Minibinder design against a DUF5615 domain-containing protein

The binder covered a strand near the C-terminus of a DUF5615 domain-containing protein from Nocardioidaceae, together with the neighbouring helical surface and loops. All structures and outcomes here were computed, and none was measured in an experiment.

Target sequence: MRFVLDQDVDAALVTTLVASGHEAWTVAAAGIPDAADDDVSVYAAAKDAVVVTHDIEFSARRRKNPHGRHVQLGCPEPDAVDLVGACIDELASAIEPFSDIFVYVSKDGIKTHLRWT

Starting binder: MKIKITFTLEVEDGKIKRIVLRASYGGPTIEVEALPDDISKEELPEELKKMLKSFRALVRFFIRRKEEREA

Folding the sequences together gives this model.
């Protein structure tokens, strides 16, 4: 599965995702480090990639205007590698059935939100 | 170990408004929620299969991790 990491996500997560057999890169590596939130979502959709971000406001906009696959990390930025590393394969398996899904991941669990049509 | 699993179906004016699969097991929670705008009887079975597949993957993972740490 392909993942694009927003500016606020620890870049070390790239290594963790690749080690699990996925593709991952940062918005900086994509050449769009300063892209607006909607532009990141459009970029990710064009690459068949999941957006990964800590940003609450970005994630709130995504829920109101559902588009593609989005993961919000509900943890401090330094904790992202350990949090995602613990559940990479299961997270990917949960996302795979859907082209349009929102996932919230924290130490307190995982919540997914789907819109049908 | 006590695992509470709930299935919630909210219906309004003959339309499905919300479907939730939730698991709780002493702390962490797993939740799969759908907010369908409009769903036909023909589409419902396949969409539920996708939701259950996603839900099963997350629940199985959390149960496995808890057993490995506490076994």

The binder's third strand paired with the target backbone from Asp108 to Leu114, while its helix lay across the target from Ala86 to Phe98. Several binder side chains surrounded target Trp116. Below, residues numbered up to 71 belong to the binder and higher numbers to the target. Each variant was made from and compared with the template, meaning the best design up to that point.

1. The first variant had aspartate in place of Glu33, phenylalanine in place of Asp37, methionine in place of Ile39 and glutamate in place of Lys53. Glu33 had hydrogen-bonded to target His113, Asp37 had grazed Trp116, Ile39 had rested against it, and Lys53 had touched Pro97. Basically, these mutations pushed predicted binding downward, and the template stayed. No reliable complex emerged, so the cause was unclear.

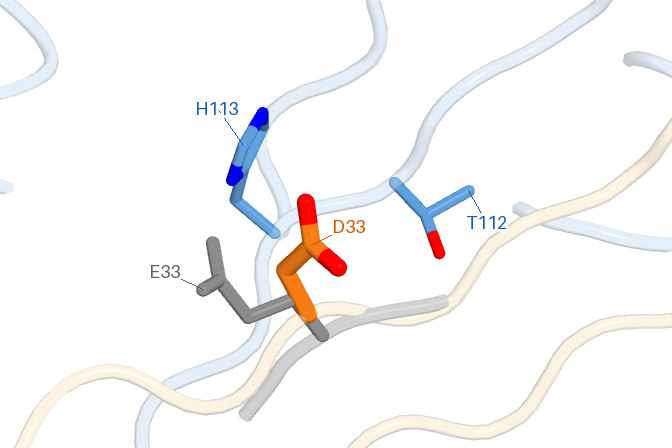
Aspartate in place of Glu33, with the old side chain gray, the new one orange, and target Thr112 and His113 blue. Each close-up shows one of several predicted models, with close polar atoms joined by dashes; only those that persist from model to model count as bonds in the text.

2. Phenylalanine went in place of Ile19, leucine in place of Val32 and asparagine in place of Arg64. Ile19 had touched target Trp116, Val32 had brushed Thr112 and Leu114, and Arg64 had formed a salt bridge with Glu90. Modelled binding with these mutations worsened, and they were dropped. The binder's placement became uncertain; losing the charge opposite Glu90 may have contributed.

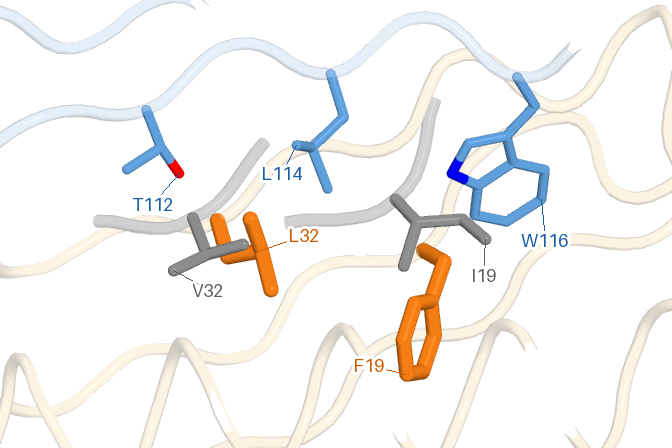
Leucine in place of Val32 and phenylalanine in place of Ile19, with target Thr112, Leu114 and Trp116.

3. This variant carried alanine in place of Pro36, a loop residue against target Trp116, and histidine in place of Lys53, a helix residue against Pro97. When the binder took on both, its predicted engagement with the target was enhanced, and it became the template. Both contacts survived, and His53 added hydrogen bonds to the side chain and backbone of Ser93. Leu35 gained a backbone bond to Trp116, perhaps because the loop was freer without proline, while Glu31 lost one to Thr112. Either mutation could have supplied the benefit.

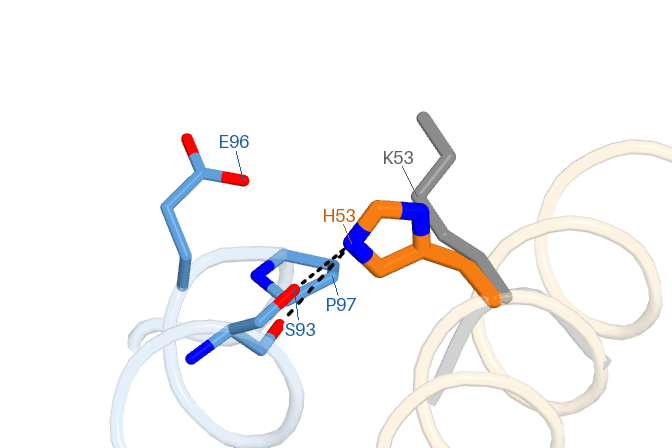
Histidine in place of Lys53, with target Ser93, Glu96 and Pro97.

4. Histidines went in place of Glu33 and Asp37, and methionine in place of Lys50. Glu33 had bonded to target His113, Asp37 had formed a salt bridge with Arg115, and Lys50 had lain across Pro97 and Phe98. The set pushed computed binding downward and was discarded. No dependable arrangement was found, and the loss of Asp37's charge was only one possible cause.

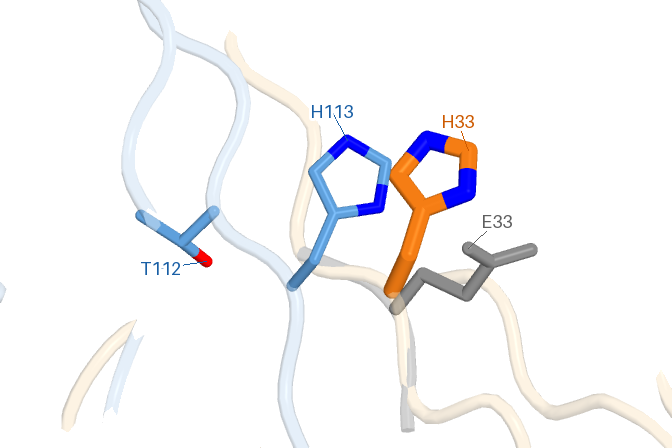
Histidine in place of Glu33, with target Thr112 and His113.

5. The sole mutation was leucine in place of Val32, which had scarcely reached target Thr112 and Leu114 from the pairing strand. Predicted binding with leucine held, and the template kept valine. The longer side chain settled against Thr112, but that contact apparently added little.

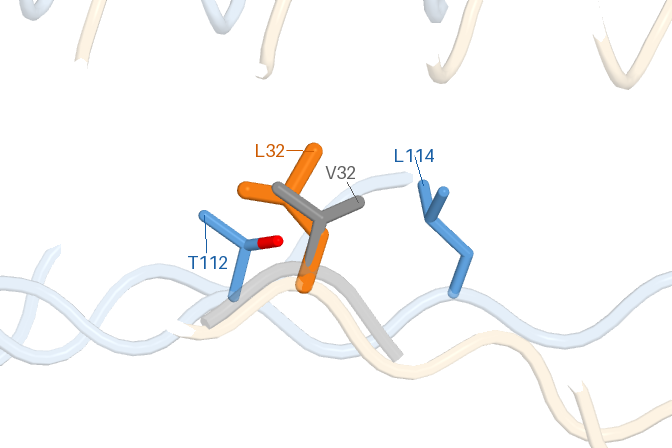
Leucine in place of Val32, with target Thr112 and Leu114.

6. The helix received tyrosine in place of Lys41, leucines in place of Lys50 and Met51, and glutamine in place of Arg65. Lys41 had lacked a steady partner, Lys50 had touched target Pro97 and Phe98, Met51 had met Trp116, and Arg65 had grazed Lys107. With these mutations, the binder's expected engagement was severely impaired, and none was kept. The complex could not be modelled confidently. Branched leucines may have fitted less well than the flexible chains they replaced.

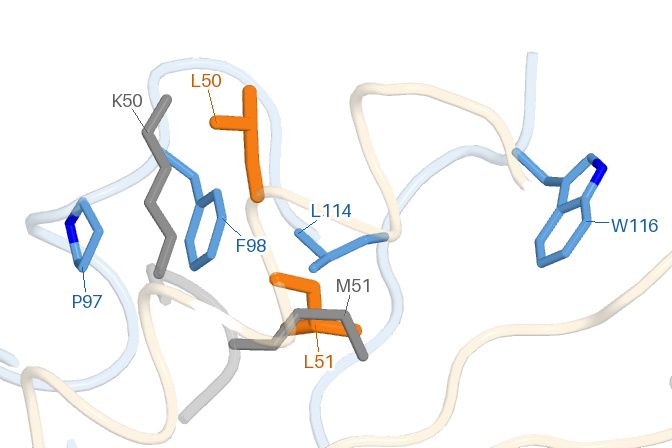
Leucines in place of Met51 and Lys50, with target Pro97, Phe98, Leu114 and Trp116.

7. This variant had histidines in place of Thr29 and Arg60, isoleucine in place of Lys50 and lysine in place of Met51. Thr29 had paired with the backbone of target Asp108 and Ile110, Lys50 had touched Pro97 and Phe98, and Met51 had met Trp116; Arg60 had no lasting contact. Together they pushed predicted binding sharply downward, and the template stayed. No placement was trustworthy, though a new charge beside Trp116 could have been costly.

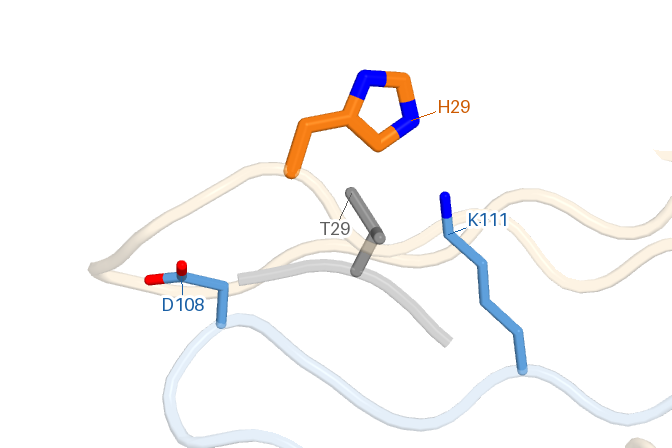
Histidine in place of Thr29, overlaid on the earlier design's pose, with target Asp108 and Lys111.

8. Arginine went in place of Glu33 and phenylalanine in place of His53, whose side chains had hydrogen-bonded to target His113 and Ser93, respectively. Computed binding with the pair worsened, and it was dropped. Arg33 kept the strand pairing and Phe53 lay against Ser93 and Pro97, but neither side chain formed hydrogen bonds, and Ala57 lost touch with Ser93. The missing polar contacts were a plausible cause.

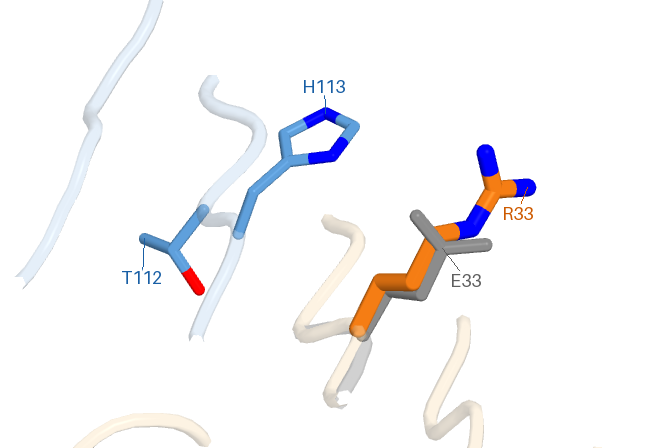
Arginine in place of Glu33, with target Thr112 and His113.

9. The pairing strand received methionine in place of Pro28, which had only brushed target Asp108. When the binder took on this mutation, its modelled engagement was enhanced, and the variant became the template. Met28 rested against Asp108, while Phe61 lost contact with Ala86. The gain may have come from methionine's longer reach or from removing proline, which suits strands poorly.

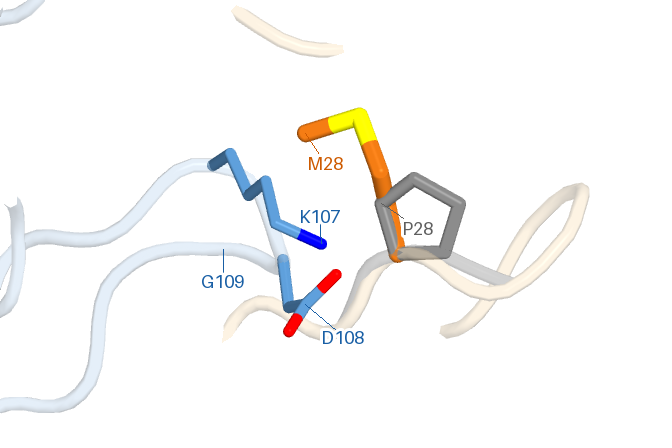
Methionine in place of Pro28, with target Lys107, Asp108 and Gly109.

10. Valine went in place of Ile30, alanine in place of Ser54 and tyrosine in place of Phe61. Ile30 had touched target Ile110, Ser54 had hydrogen-bonded to the Ala94 backbone, and Phe61 had covered Cys87, Glu90 and Ile110. Basically, the trio pushed predicted binding strongly upward, and all were carried forward. Tyr61 additionally reached Ala86, Ala54 sat against Ala94, and Val30 eased away from Ile110. Thr29 met Lys111 and Ala57 met Glu90, while Met28 left Asp108. Smaller side chains may have let helix and strand settle closer to the target, but no mutation was tested alone.

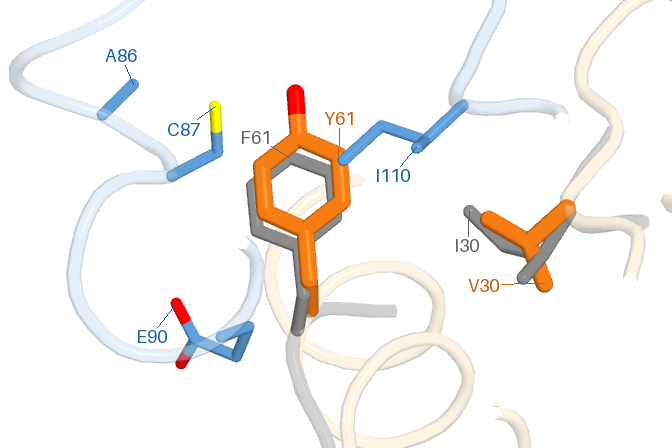
Tyrosine in place of Phe61 and valine in place of Ile30, with target Ala86, Cys87, Glu90 and Ile110.

11. This variant had phenylalanine in place of Val32, proline in place of Glu33 and glutamate in place of Ala54. Val32 had grazed target Thr112 and Leu114, Glu33 had paired with their backbone, and Ala54 had touched Ala94. Modelled binding with this set worsened greatly, and the template stayed. No convincing complex formed. Proline lacks the amide hydrogen needed for that pairing, and glutamate may have crowded Ala94.

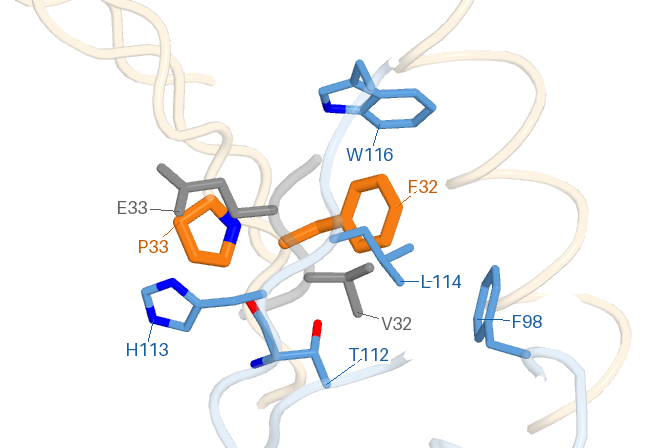
Proline in place of Glu33 and phenylalanine in place of Val32, with target Phe98, Thr112, His113, Leu114 and Trp116.

12. Arginine went in place of Glu67, a residue late in the helix with no steady target contact. With this charge reversal, the binder's expected engagement was preserved, and the template kept glutamate. Arg67 found no partner either, which probably explained the indifference.

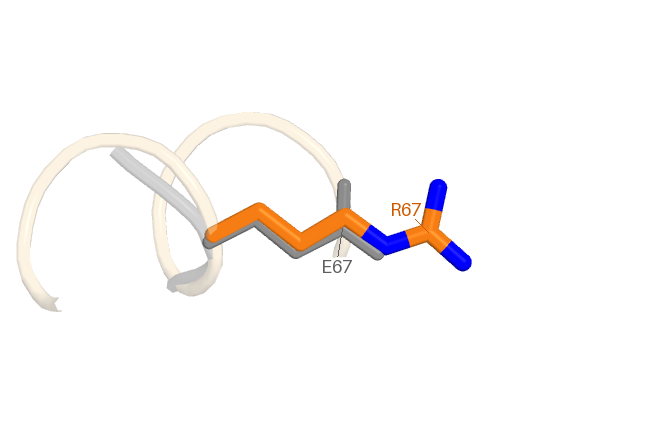
Arginine in place of Glu67, with no target residue near enough to draw.

13. The mutations were aspartate in place of Glu33, isoleucine in place of Glu47, methionine in place of Leu52 and valine in place of Arg65. Glu33 had bonded to target His113, Glu47 had touched Trp116, and Arg65 had bonded to the Lys107 backbone; Leu52 had no regular partner. They moved predicted binding essentially nowhere and were not adopted. Strand pairing persisted, Ile47 met Trp116, and Met28 reached Asp108 and Gly109. The His113 and Lys107 bonds disappeared, however, and Ile19, Ala34 and Ile39 left Trp116, so gains and losses may have cancelled.

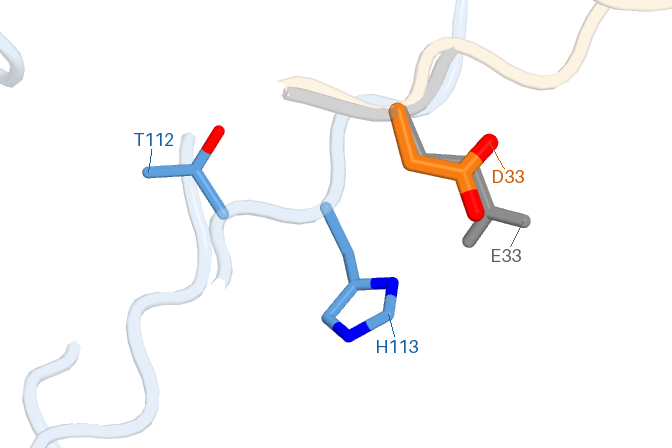
Aspartate in place of Glu33, with target Thr112 and His113.

14. Aspartate in place of Glu33 and isoleucine in place of Glu47 returned, now with valine in place of Thr29 and arginine in place of Pro45. Thr29 had paired with the target strand and touched Lys111, whereas Pro45 had made no steady contact. Computed binding with this combination improved, making it the template. Val29 kept threonine's contacts, Asp33 lacked the His113 bond, Ile47 met Trp116, and Arg45 stayed free. Lys50 gained Trp116 and Ala54 gained Phe98, as Ile19, Ala34 and Ala36 left Trp116. Comparison with variant 13 suggested a benefit from strand-favoring valine, from removing a helix proline, or from retaining Leu52 and Arg65.

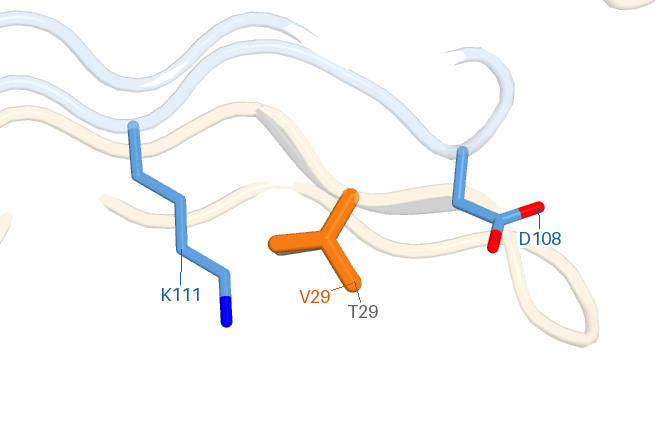
Valine in place of Thr29, with target Asp108 and Lys111.

15. Leucine went in place of Tyr61, which had covered target Ala86, Cys87, Glu90 and Ile110, and asparagine in place of Arg64, which had bonded to the Ala86 backbone and formed a salt bridge with Glu90. When the binder took on both, its predicted engagement was impaired, and the template stayed. Neither new residue reached Ala86, and the salt bridge gave way to a hydrogen bond. Val29, Ala54 and Ala57 also lost contacts. This patch seemed to favor longer reach, positive charge or both.

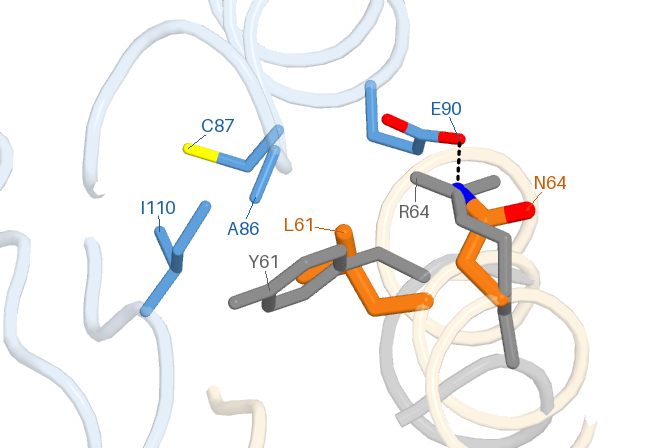
Leucine in place of Tyr61 and asparagine in place of Arg64, with target Ala86, Cys87, Glu90 and Ile110.

16. This variant had histidine in place of Glu31, a pairing residue lying against target Lys111, and arginine in place of Ala54, which had touched Ala94 and Phe98. The pair pushed modelled binding steeply downward and was discarded. The binder had no well-defined position. Arginine was plausibly too bulky beside Ala94, although losing the acid near Lys111 could also have mattered.

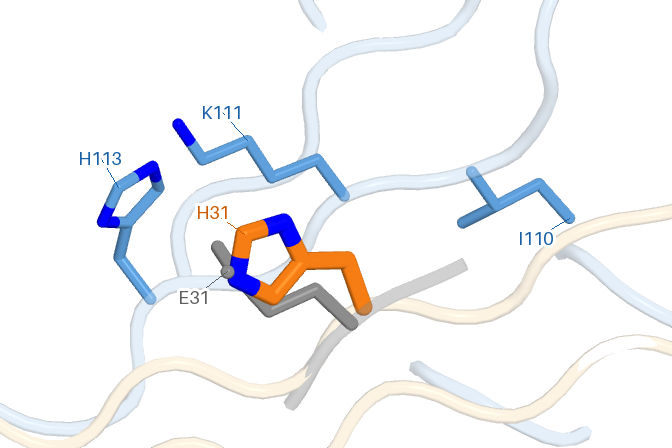
Histidine in place of Glu31, with target Ile110, Lys111 and His113.

17. Glutamate went in place of Lys17, which had no steady contact from the second strand, and valine in place of Ala34, which had touched target Leu114. Predicted binding with these mutations improved, and both entered the template. Val34 stayed against Leu114, and Glu17 had no partner. Leu35 gained Arg115 and Glu46 gained Trp116, while Asp37 and His53 lost bonds to the target backbone and Ala54 left Phe98. Valine may have steadied the strand and covered Leu114 better, but a charge effect from Glu17 was not excluded.

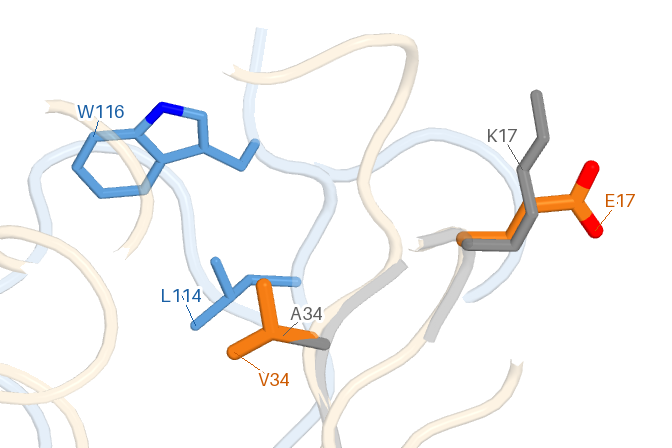
Valine in place of Ala34 and glutamate in place of Lys17, with target Leu114 and Trp116.

18. The variant carried glutamine in place of Glu31, which had lain against target Lys111, and leucine in place of Lys50, which had spanned Pro97, Phe98 and Trp116. With both, the binder's expected engagement was greatly impaired, and the template stayed. No reliable structure was available to explain this, but glutamine lacks the charge to complement Lys111, and leucine lacks lysine's reach.

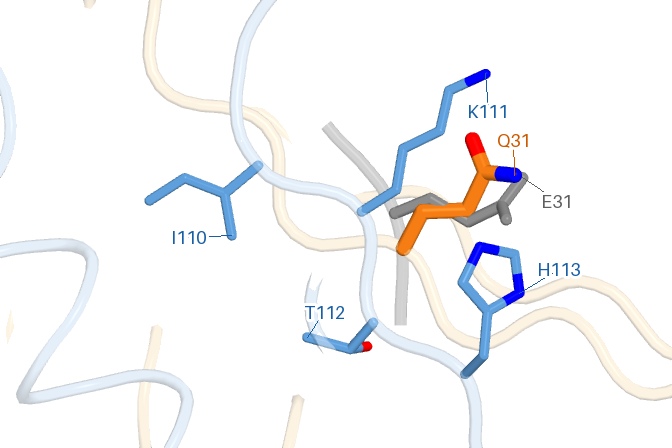
Glutamine in place of Glu31, with target Ile110, Lys111, Thr112 and His113.

19. Methionines went in place of Leu21, in the second strand, and Leu52, in the helix; neither had consistently touched the target. Basically, they left computed binding where it was, and the template kept its leucines. The methionines also stayed off the target, so these conservative swaps probably changed little.

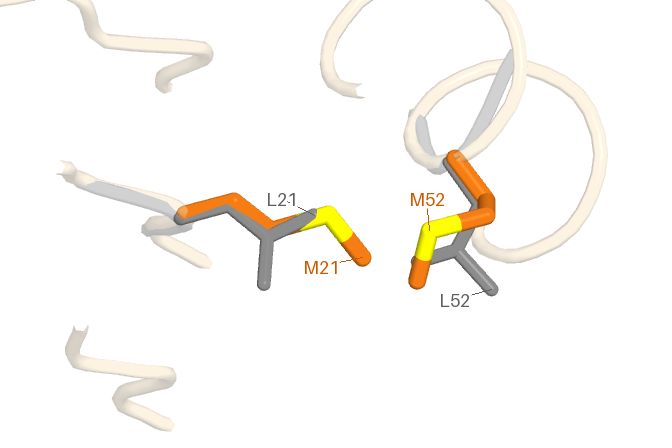
Methionines in place of Leu21 and Leu52, with no target residue near enough to draw.

The best design was variant 17, predicted to bind far better than the starting binder. It combined the mutations of variants 3, 9, 10, 14 and 17.

Final binder: MKIKITFTLEVEDGKIERIVLRASYGGMVVEVDVLADDISKEELREILKKMLHAFRALVRYFIRRKEEREA

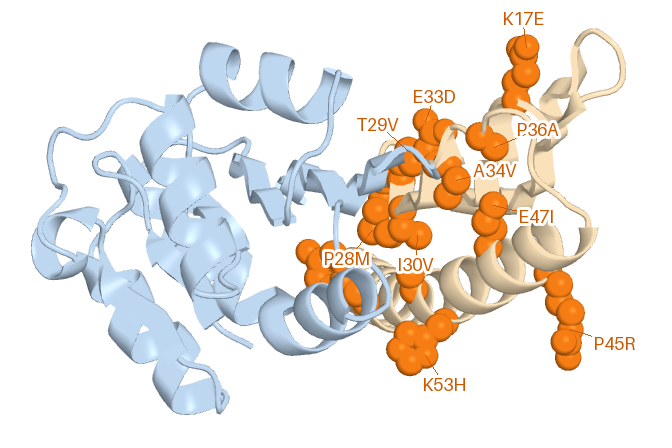
The whole final complex, with the target pale blue, the binder pale orange and side chains that differ from the start as orange spheres.

The predictions favored a regular binder strand whose backbone at positions 29, 31, 33 and 35 paired with the target from Asp108 to Trp116. The preferred strand had methionine rather than proline at 28, valines at 29, 30 and 34, glutamate at 31 beside target Lys111, and an acid at 33 beside His113, to which Asp33 hydrogen-bonded in the final model.

On the helix, they favored the long chain of Lys50 across target Pro97, Phe98 and Trp116, with Glu46 and Ile47 also against the tryptophan. His53 met Pro97, small Ala54 and Ala57 fitted against the target helix, and hydrophobic Leu58 bridged Ala94 and Ile110. Aromatic Tyr61 covered Cys87, Glu90 and Ile110, Arg64 complemented the charge of Glu90, and Arg65 reached the Lys107 backbone.

The predictions argued against proline within the pairing strand, large charged residues at 54, and replacing Glu31, Lys50, Met51 or Arg64, although these warnings rested mostly on variants with several mutations at once.